Interviewer: The target is an acyl-CoA dehydrogenase from the Terrabacteria group, possibly a single domain of it: MTQNGELSFERDIKPLFRDKDREAMEGAFDLWDYADVTANADAILAAVAEGGMPCDGPWPAEQVELFQRWVSAGLPE

The starting design is an 87-residue minibinder: SIEKLRELVEELKRAIKNGDERAFKKTLVEILEEFKYVVENGNEEKLREGEEIIEELEALLDEVDPAVFDFAYLSIQMMKSWIKKRQ

Where do they meet?

Designer: The target offers helical residues, including M25, A43, I44 and A47, and loops around A28 and C55. Its acidic D21, D42 and E50 also line the site. The binder lays helix 4 across this surface, with help from helix 2. Every structure and binding effect here is computed, a judgment on a predicted interface rather than a measurement.

Interviewer: The first trial is D70L/M78H, in helix 4. Binder D70 rests against target M53 and P54 and hydrogen-bonds to the C55 backbone, close to the like-charged D21. Binder M78 touches target N40 and A43. Does the variant show enhanced predicted affinity over the start?

Designer: No, greatly diminished, so the start remains the working design. No reliable bound arrangement emerges. Losing the backbone bond may outweigh any relief of charge repulsion, though a polar histidine at 78 could also hurt.

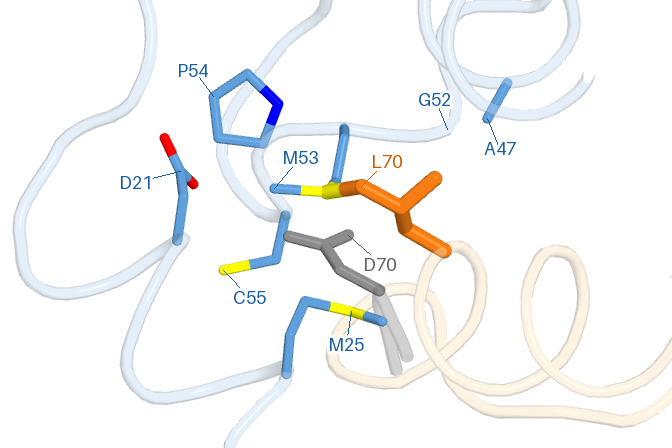
D70L near target D21, M53, P54 and C55, with the old side chain gray, the new one orange and target residues blue. In every panel, a dashed line is a polar contact in that particular model; the text counts only contacts that most of the models share.

Interviewer: Binder F69 lies against target C55, and binder Q77 against target A43 and A47. Is F69H/Q77H a predicted upgrade?

Designer: Yes, an upgrade, and it becomes the working design. H69 keeps the C55 contact, and binder D70 now also presses against C55. H77 adds target A46 and a hydrogen bond to E50. A ring that covers alanines while donating a bond to an acid plausibly explains the gain, but neither edit is tested alone.

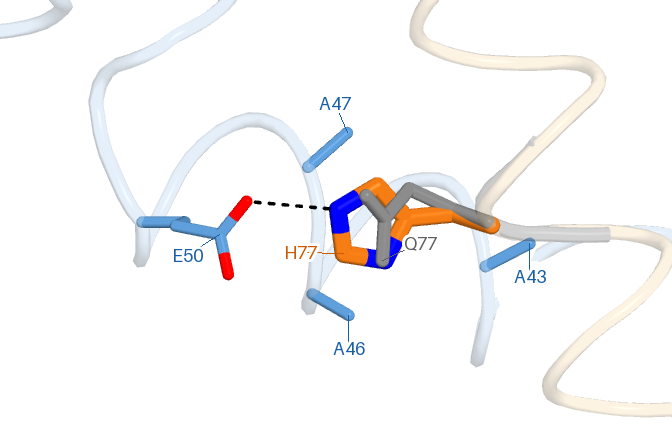
Q77H beside target A43, A46, A47 and E50.

Interviewer: Binder K25, in helix 2, now only grazes target E23, A24 and E26, while M78 still meets target N40 and A43. Could K25W/M78L cost the binder some of its grip?

Designer: Yes, the modelled grip loosens, and both edits are dropped. W25 settles against target E26 and G27, and L78 adds target F29 to the old contacts. The extra packing doesn't explain the decline.

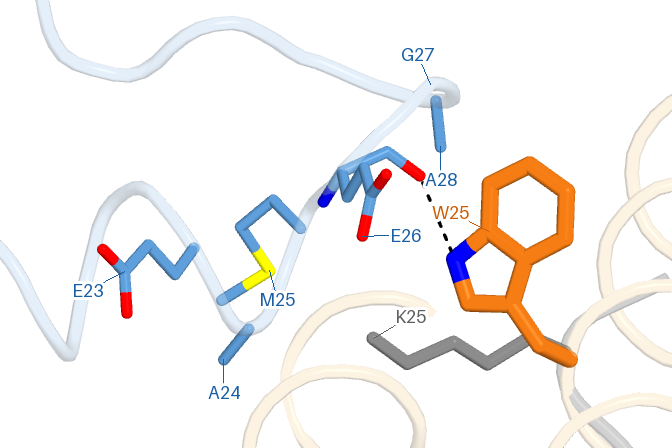
K25W beside the target stretch from E23 to A28.

Interviewer: Binder H69 touches target C55, binder F71 covers target M25 and A28, and M78 sits as before. Describe the change in predicted affinity resulting from H69S/F71M/M78L.

Designer: Predicted affinity falls, so the working design stands. S69 keeps its contact, M71 loses target A28, and L78 again reaches target F29. Binder V29 gains target G27, while binder L74 loses target A43. M78L is common to this setback and the previous one, so branched leucine may fit less well than flexible methionine, though its companions could be responsible.

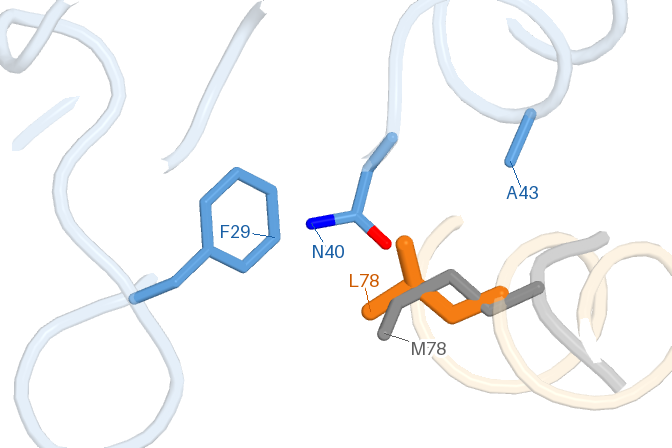
M78L with target F29, N40 and A43.

Interviewer: Next is D70Q/F71I/L74Y. D70 holds the target's C55 loop, F71 covers target M25 and A28, and L74 nestles among target M25, F29, A43, I44 and M53. Is affinity expected to be enhanced over the working design?

Designer: No, sharply diminished, and nothing is kept. Q70 hydrogen-bonds to target D21 and touches A24 and M53, but abandons P54 and C55. I71 keeps the old contacts. Y74 gains target A47 and loses F29 and A43. The likely costs are releasing the loop and putting a large, polar-tipped ring into a hydrophobic pocket.

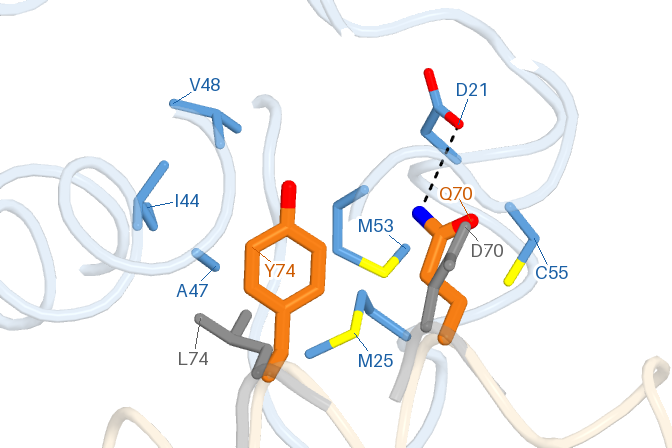
L74Y and D70Q among target D21, M25, I44, A47, M53 and C55.

Interviewer: Binder K25 skims target E23, A24 and E26, and binder H77 covers the target's alanines and bonds to E50. Is K25L/H77Y an upgrade in the predictions?

Designer: No, a large downgrade, so it is set aside. L25 only brushes target E26. Y77 keeps the alanine contacts and a bond to target E50, and leans against E50 too. The contacts offer no clear cause; tyrosine's bulk or lysine's lost charge near the target's acids might matter.

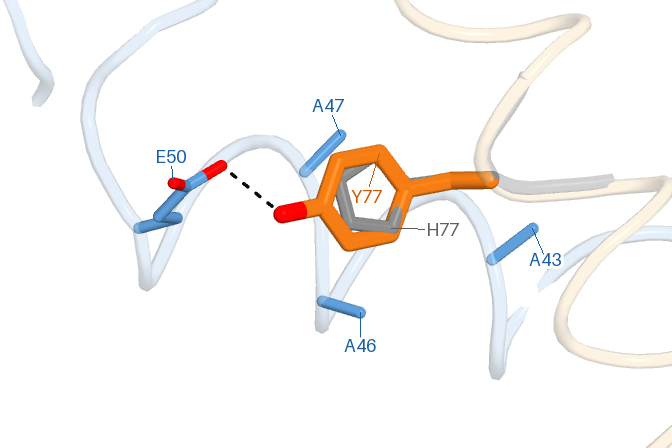
H77Y against target A43, A46, A47 and E50.

Interviewer: Farther along helix 4, S81 hardly reaches target D42, and binder K85 has no lasting contact. Could S81V/K85R cost the binder some grip?

Designer: No, the predicted grip tightens, and both edits join the working design. V81 packs against target D42 and A43, and R85 forms a salt bridge with D42. Added nonpolar surface and a complementary charge probably extend the interface, though their shares can't be separated.

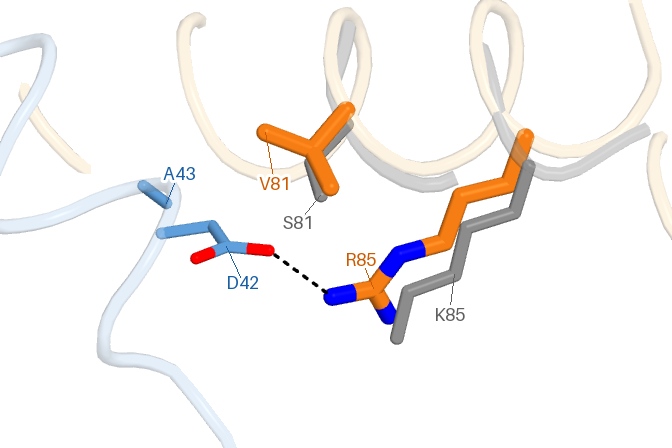
S81V and K85R beside target D42 and A43.

Interviewer: Binder E30, in helix 2, has no stable target partner. H69 meets target C55, and F71 meets target M25 and A28. Describe how predicted affinity changes with E30K/H69F/F71M.

Designer: It holds roughly steady, and the edits aren't adopted. K30 finds no partner, F69 keeps target C55, and M71 loses target A28. Packing also lapses between D70 and target C55, and between M78 and target N40. Since restoring F69 seems tolerated, Q77H looks the likelier source of the earlier gain.

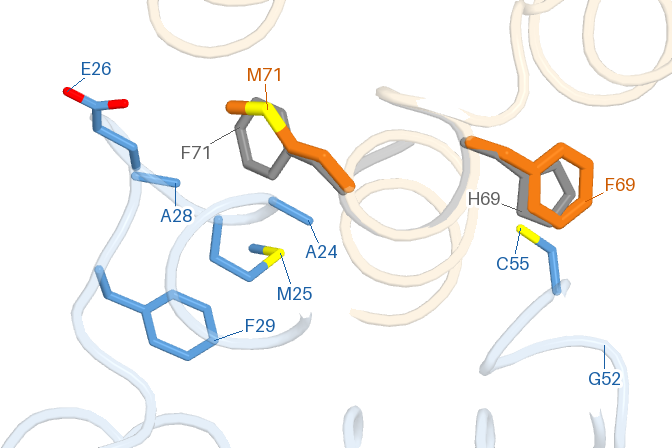
F71M and H69F with target M25, A28 and C55.

Interviewer: F71H/Y73F changes that same F71 along with binder Y73, which lies against target A47, E50, G52 and M53 and hydrogen-bonds to E50. Does this variant show enhanced computed affinity?

Designer: No, diminished, so the working design is unchanged. H71 still touches target M25 and A28. F73 preserves the packing but lacks the hydroxyl that bonds to target E50. That missing bond is the most evident suspect.

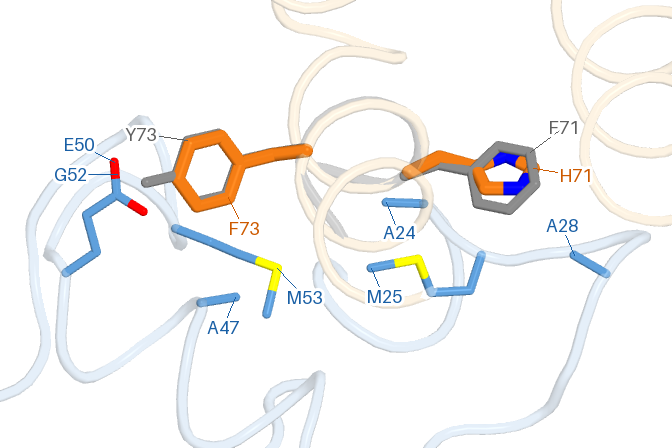
Y73F and F71H near target M25, A28, A47, E50 and M53.

Interviewer: Binder A67, in a loop, just brushes target A24, and L74 fills the pocket around target M25 and I44. Is A67R/L74G a predicted upgrade?

Designer: No, a steep downgrade, and it is discarded. The binder can't be placed with confidence. Glycine would empty the pocket and tends to destabilize helices, which seems explanation enough, although the arginine may contribute.

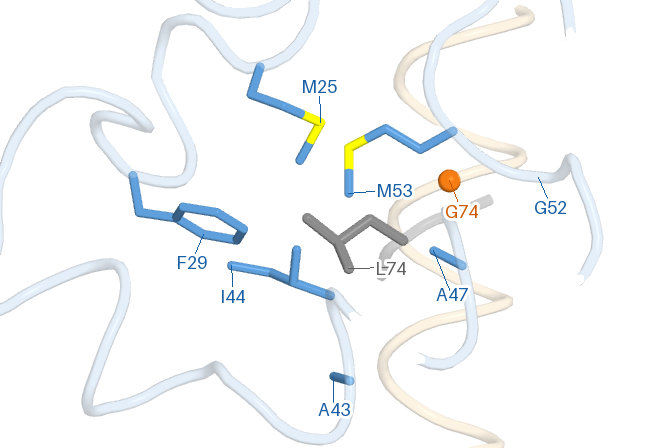
L74G amid target M25, F29, A43, I44 and M53.

Interviewer: D70 bonds to the target's C55 backbone, and F71 rests on target M25 and A28. Could D70L/F71Y weaken the binder's grip?

Designer: Yes, the expected grip loosens drastically, and neither edit stays. As with the earlier D70L variant, there is no dependable pose. The same result with a different companion edit points toward the loss of aspartate.

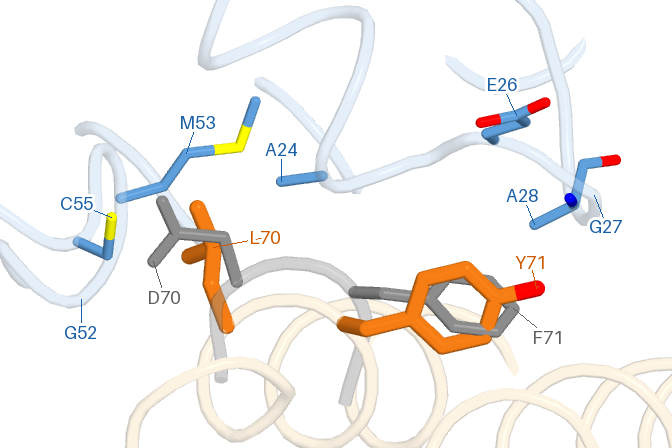
D70L and F71Y near target A24, A28, M53 and C55.

Interviewer: Binder E3 and I16, in helix 1, make no regular target contact, while H69 touches target C55. Describe the change in predicted affinity from E3P/I16V/H69R.

Designer: It stays about level, and the working design is retained. P3 and V16 remain off the interface, R69 still touches target C55, and binder K25 gains a bond to the target's E26 backbone. Position 69 appears to accept quite different side chains.

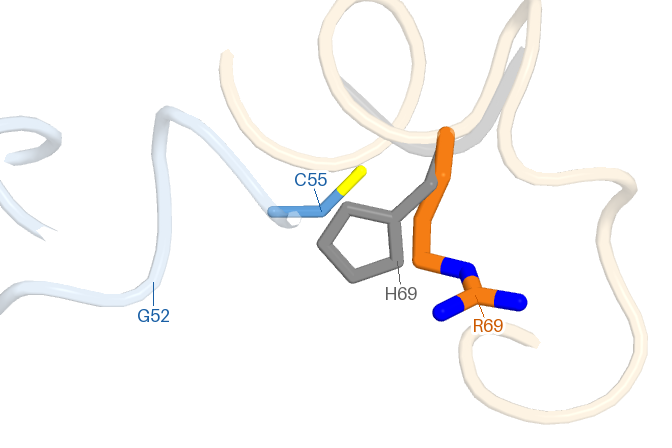
H69R beside target G52 and C55.

Interviewer: Binder H69 and D70 both lean on target C55, with D70 supplying the backbone bond. Does H69G/D70I show enhanced modelled affinity?

Designer: No, heavily diminished, with no convincing placement, so it isn't carried forward. Isoleucine's side chain can't hydrogen-bond, and glycine may loosen the helix. This fits a need for aspartate at 70.

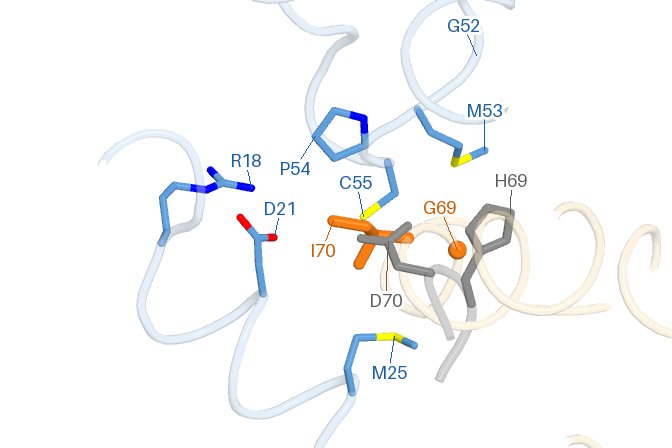
D70I and H69G near target D21, M53, P54 and C55.

Interviewer: In the working design, K25 now bonds to the backbone of target E23 and A24, and L74 occupies its hydrophobic pocket. Is K25Q/L74F an upgrade?

Designer: No, a major predicted downgrade, and it is rejected. Q25 has no persistent contact. F74 keeps the pocket contacts and adds target N40, but H77 loses target A43 and M78 loses target N40. The larger ring may prop its neighbors away, and the lost lysine bonds could add to the cost.

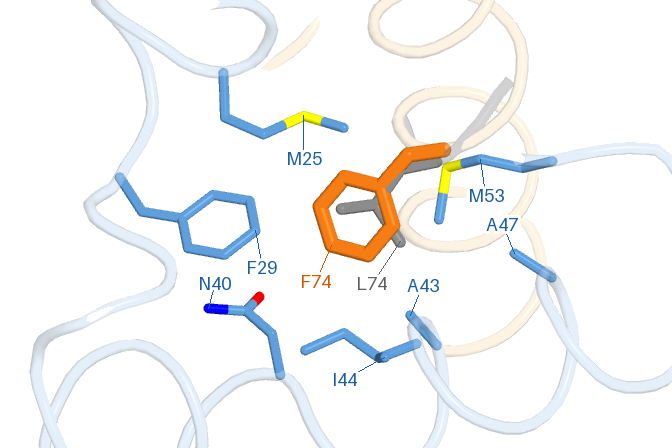
L74F among target M25, F29, N40, A43, I44 and M53.

Interviewer: Binder K4, in helix 1, and L28, in helix 2, have no sustained target contact. F71 covers target M25 and A28. Could K4M/L28M/F71H cost some grip?

Designer: No, the computed grip tightens, and this becomes the working design. H71 keeps target M25 and trades A28 packing for a hydrogen bond to the A24 backbone. Binder K25 gains packing with target A24 and binder V29 with target G27, while M78 loses target N40. The new bond may help, but it is absent in F71H/Y73F, so histidine's value may depend on context. The methionines could be adjusting how the helices sit.

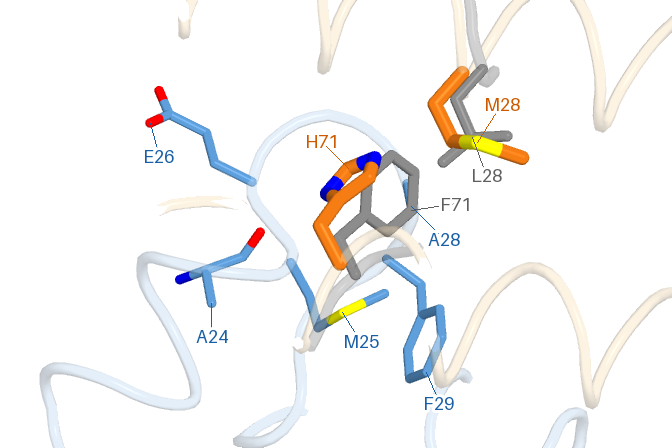
F71H and L28M with target A24, M25, A28 and F29.

Interviewer: D70 still holds the target's C55 loop, and L74 the pocket by target M25 and I44. Describe the change in predicted affinity with D70P/L74M.

Designer: It falls a long way, so both edits are left behind. No trustworthy complex is predicted. Proline removes the aspartate's bonding group and may distort helix 4; methionine's own effect is unclear.

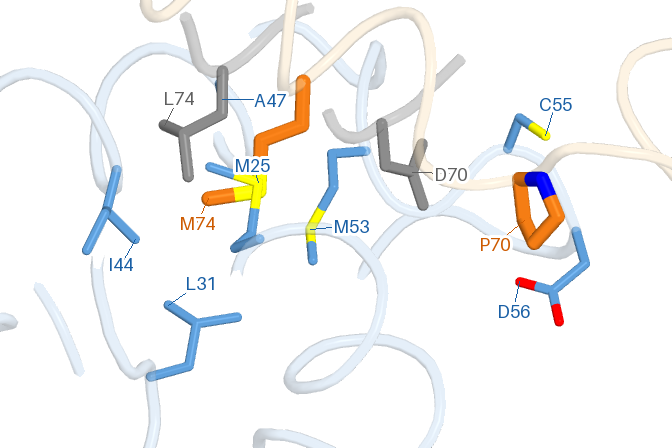
L74M and D70P near target M25, I44, M53 and C55.

Interviewer: Binder L32, in helix 2, only skims target A28. H77 covers target A43, A46 and A47 and bonds to E50. Does L32W/H77D show enhanced predicted affinity?

Designer: No, severely diminished, and the working design stays. The pose is too uncertain to read contacts from. Aspartate would put a negative charge beside target E50, and tryptophan might crowd the binder's fold or the interface.

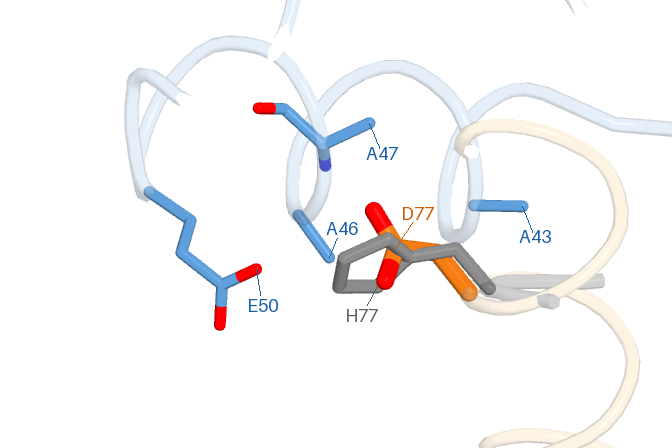
H77D, laid onto the earlier design's pose, beside target A43, A46, A47 and E50.

Interviewer: Which design comes out best overall?

Designer: The one carrying K4M/L28M/F69H/F71H/Q77H/S81V/K85R. It is predicted to bind far better than the start, with a confidently modelled interface. Its sequence is: SIEMLRELVEELKRAIKNGDERAFKKTMVEILEEFKYVVENGNEEKLREGEEIIEELEALLDEVDPAVHDHAYLSIHMMKVWIKRRQ

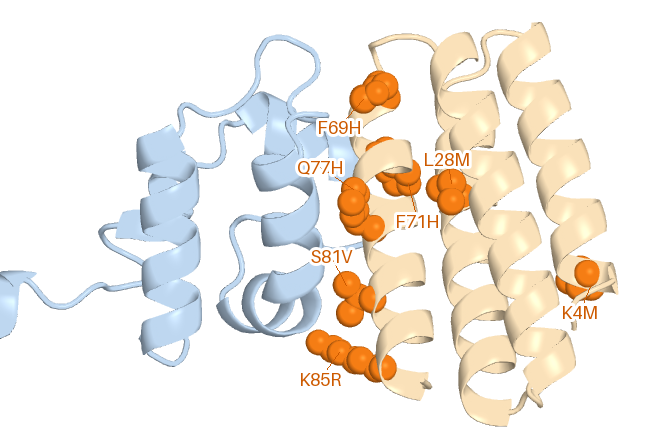
The whole final complex, with the target pale blue, the binder pale orange and side chains that differ from the start as orange spheres.

Interviewer: What does this target want from a binder?

Designer: The edits come in groups, so single-position preferences are inferences. The predictions favor an interface carried by helix 4, with aspartate at 70 for the target's C55 backbone, despite nearby D21, and leucine at 74 for the hydrophobic pocket. They favor rings that both pack and bond: tyrosine at 73 and histidine at 77 toward target E50 and, in the final setting, histidine at 71 toward target A24. Methionine at 78 and valine at 81 cover target A43, and arginine at 85 pairs with target D42. From helix 2, K25 and V29 meet the target's E23 to A28 stretch. Position 69 is comparatively forgiving.

The predictions disfavor variants that replace D70, put glycine or an aromatic ring at 74, remove the Y73 hydroxyl, or place an acid at 77. Those replacing K25 or M78 also fare worse, even when they add contacts.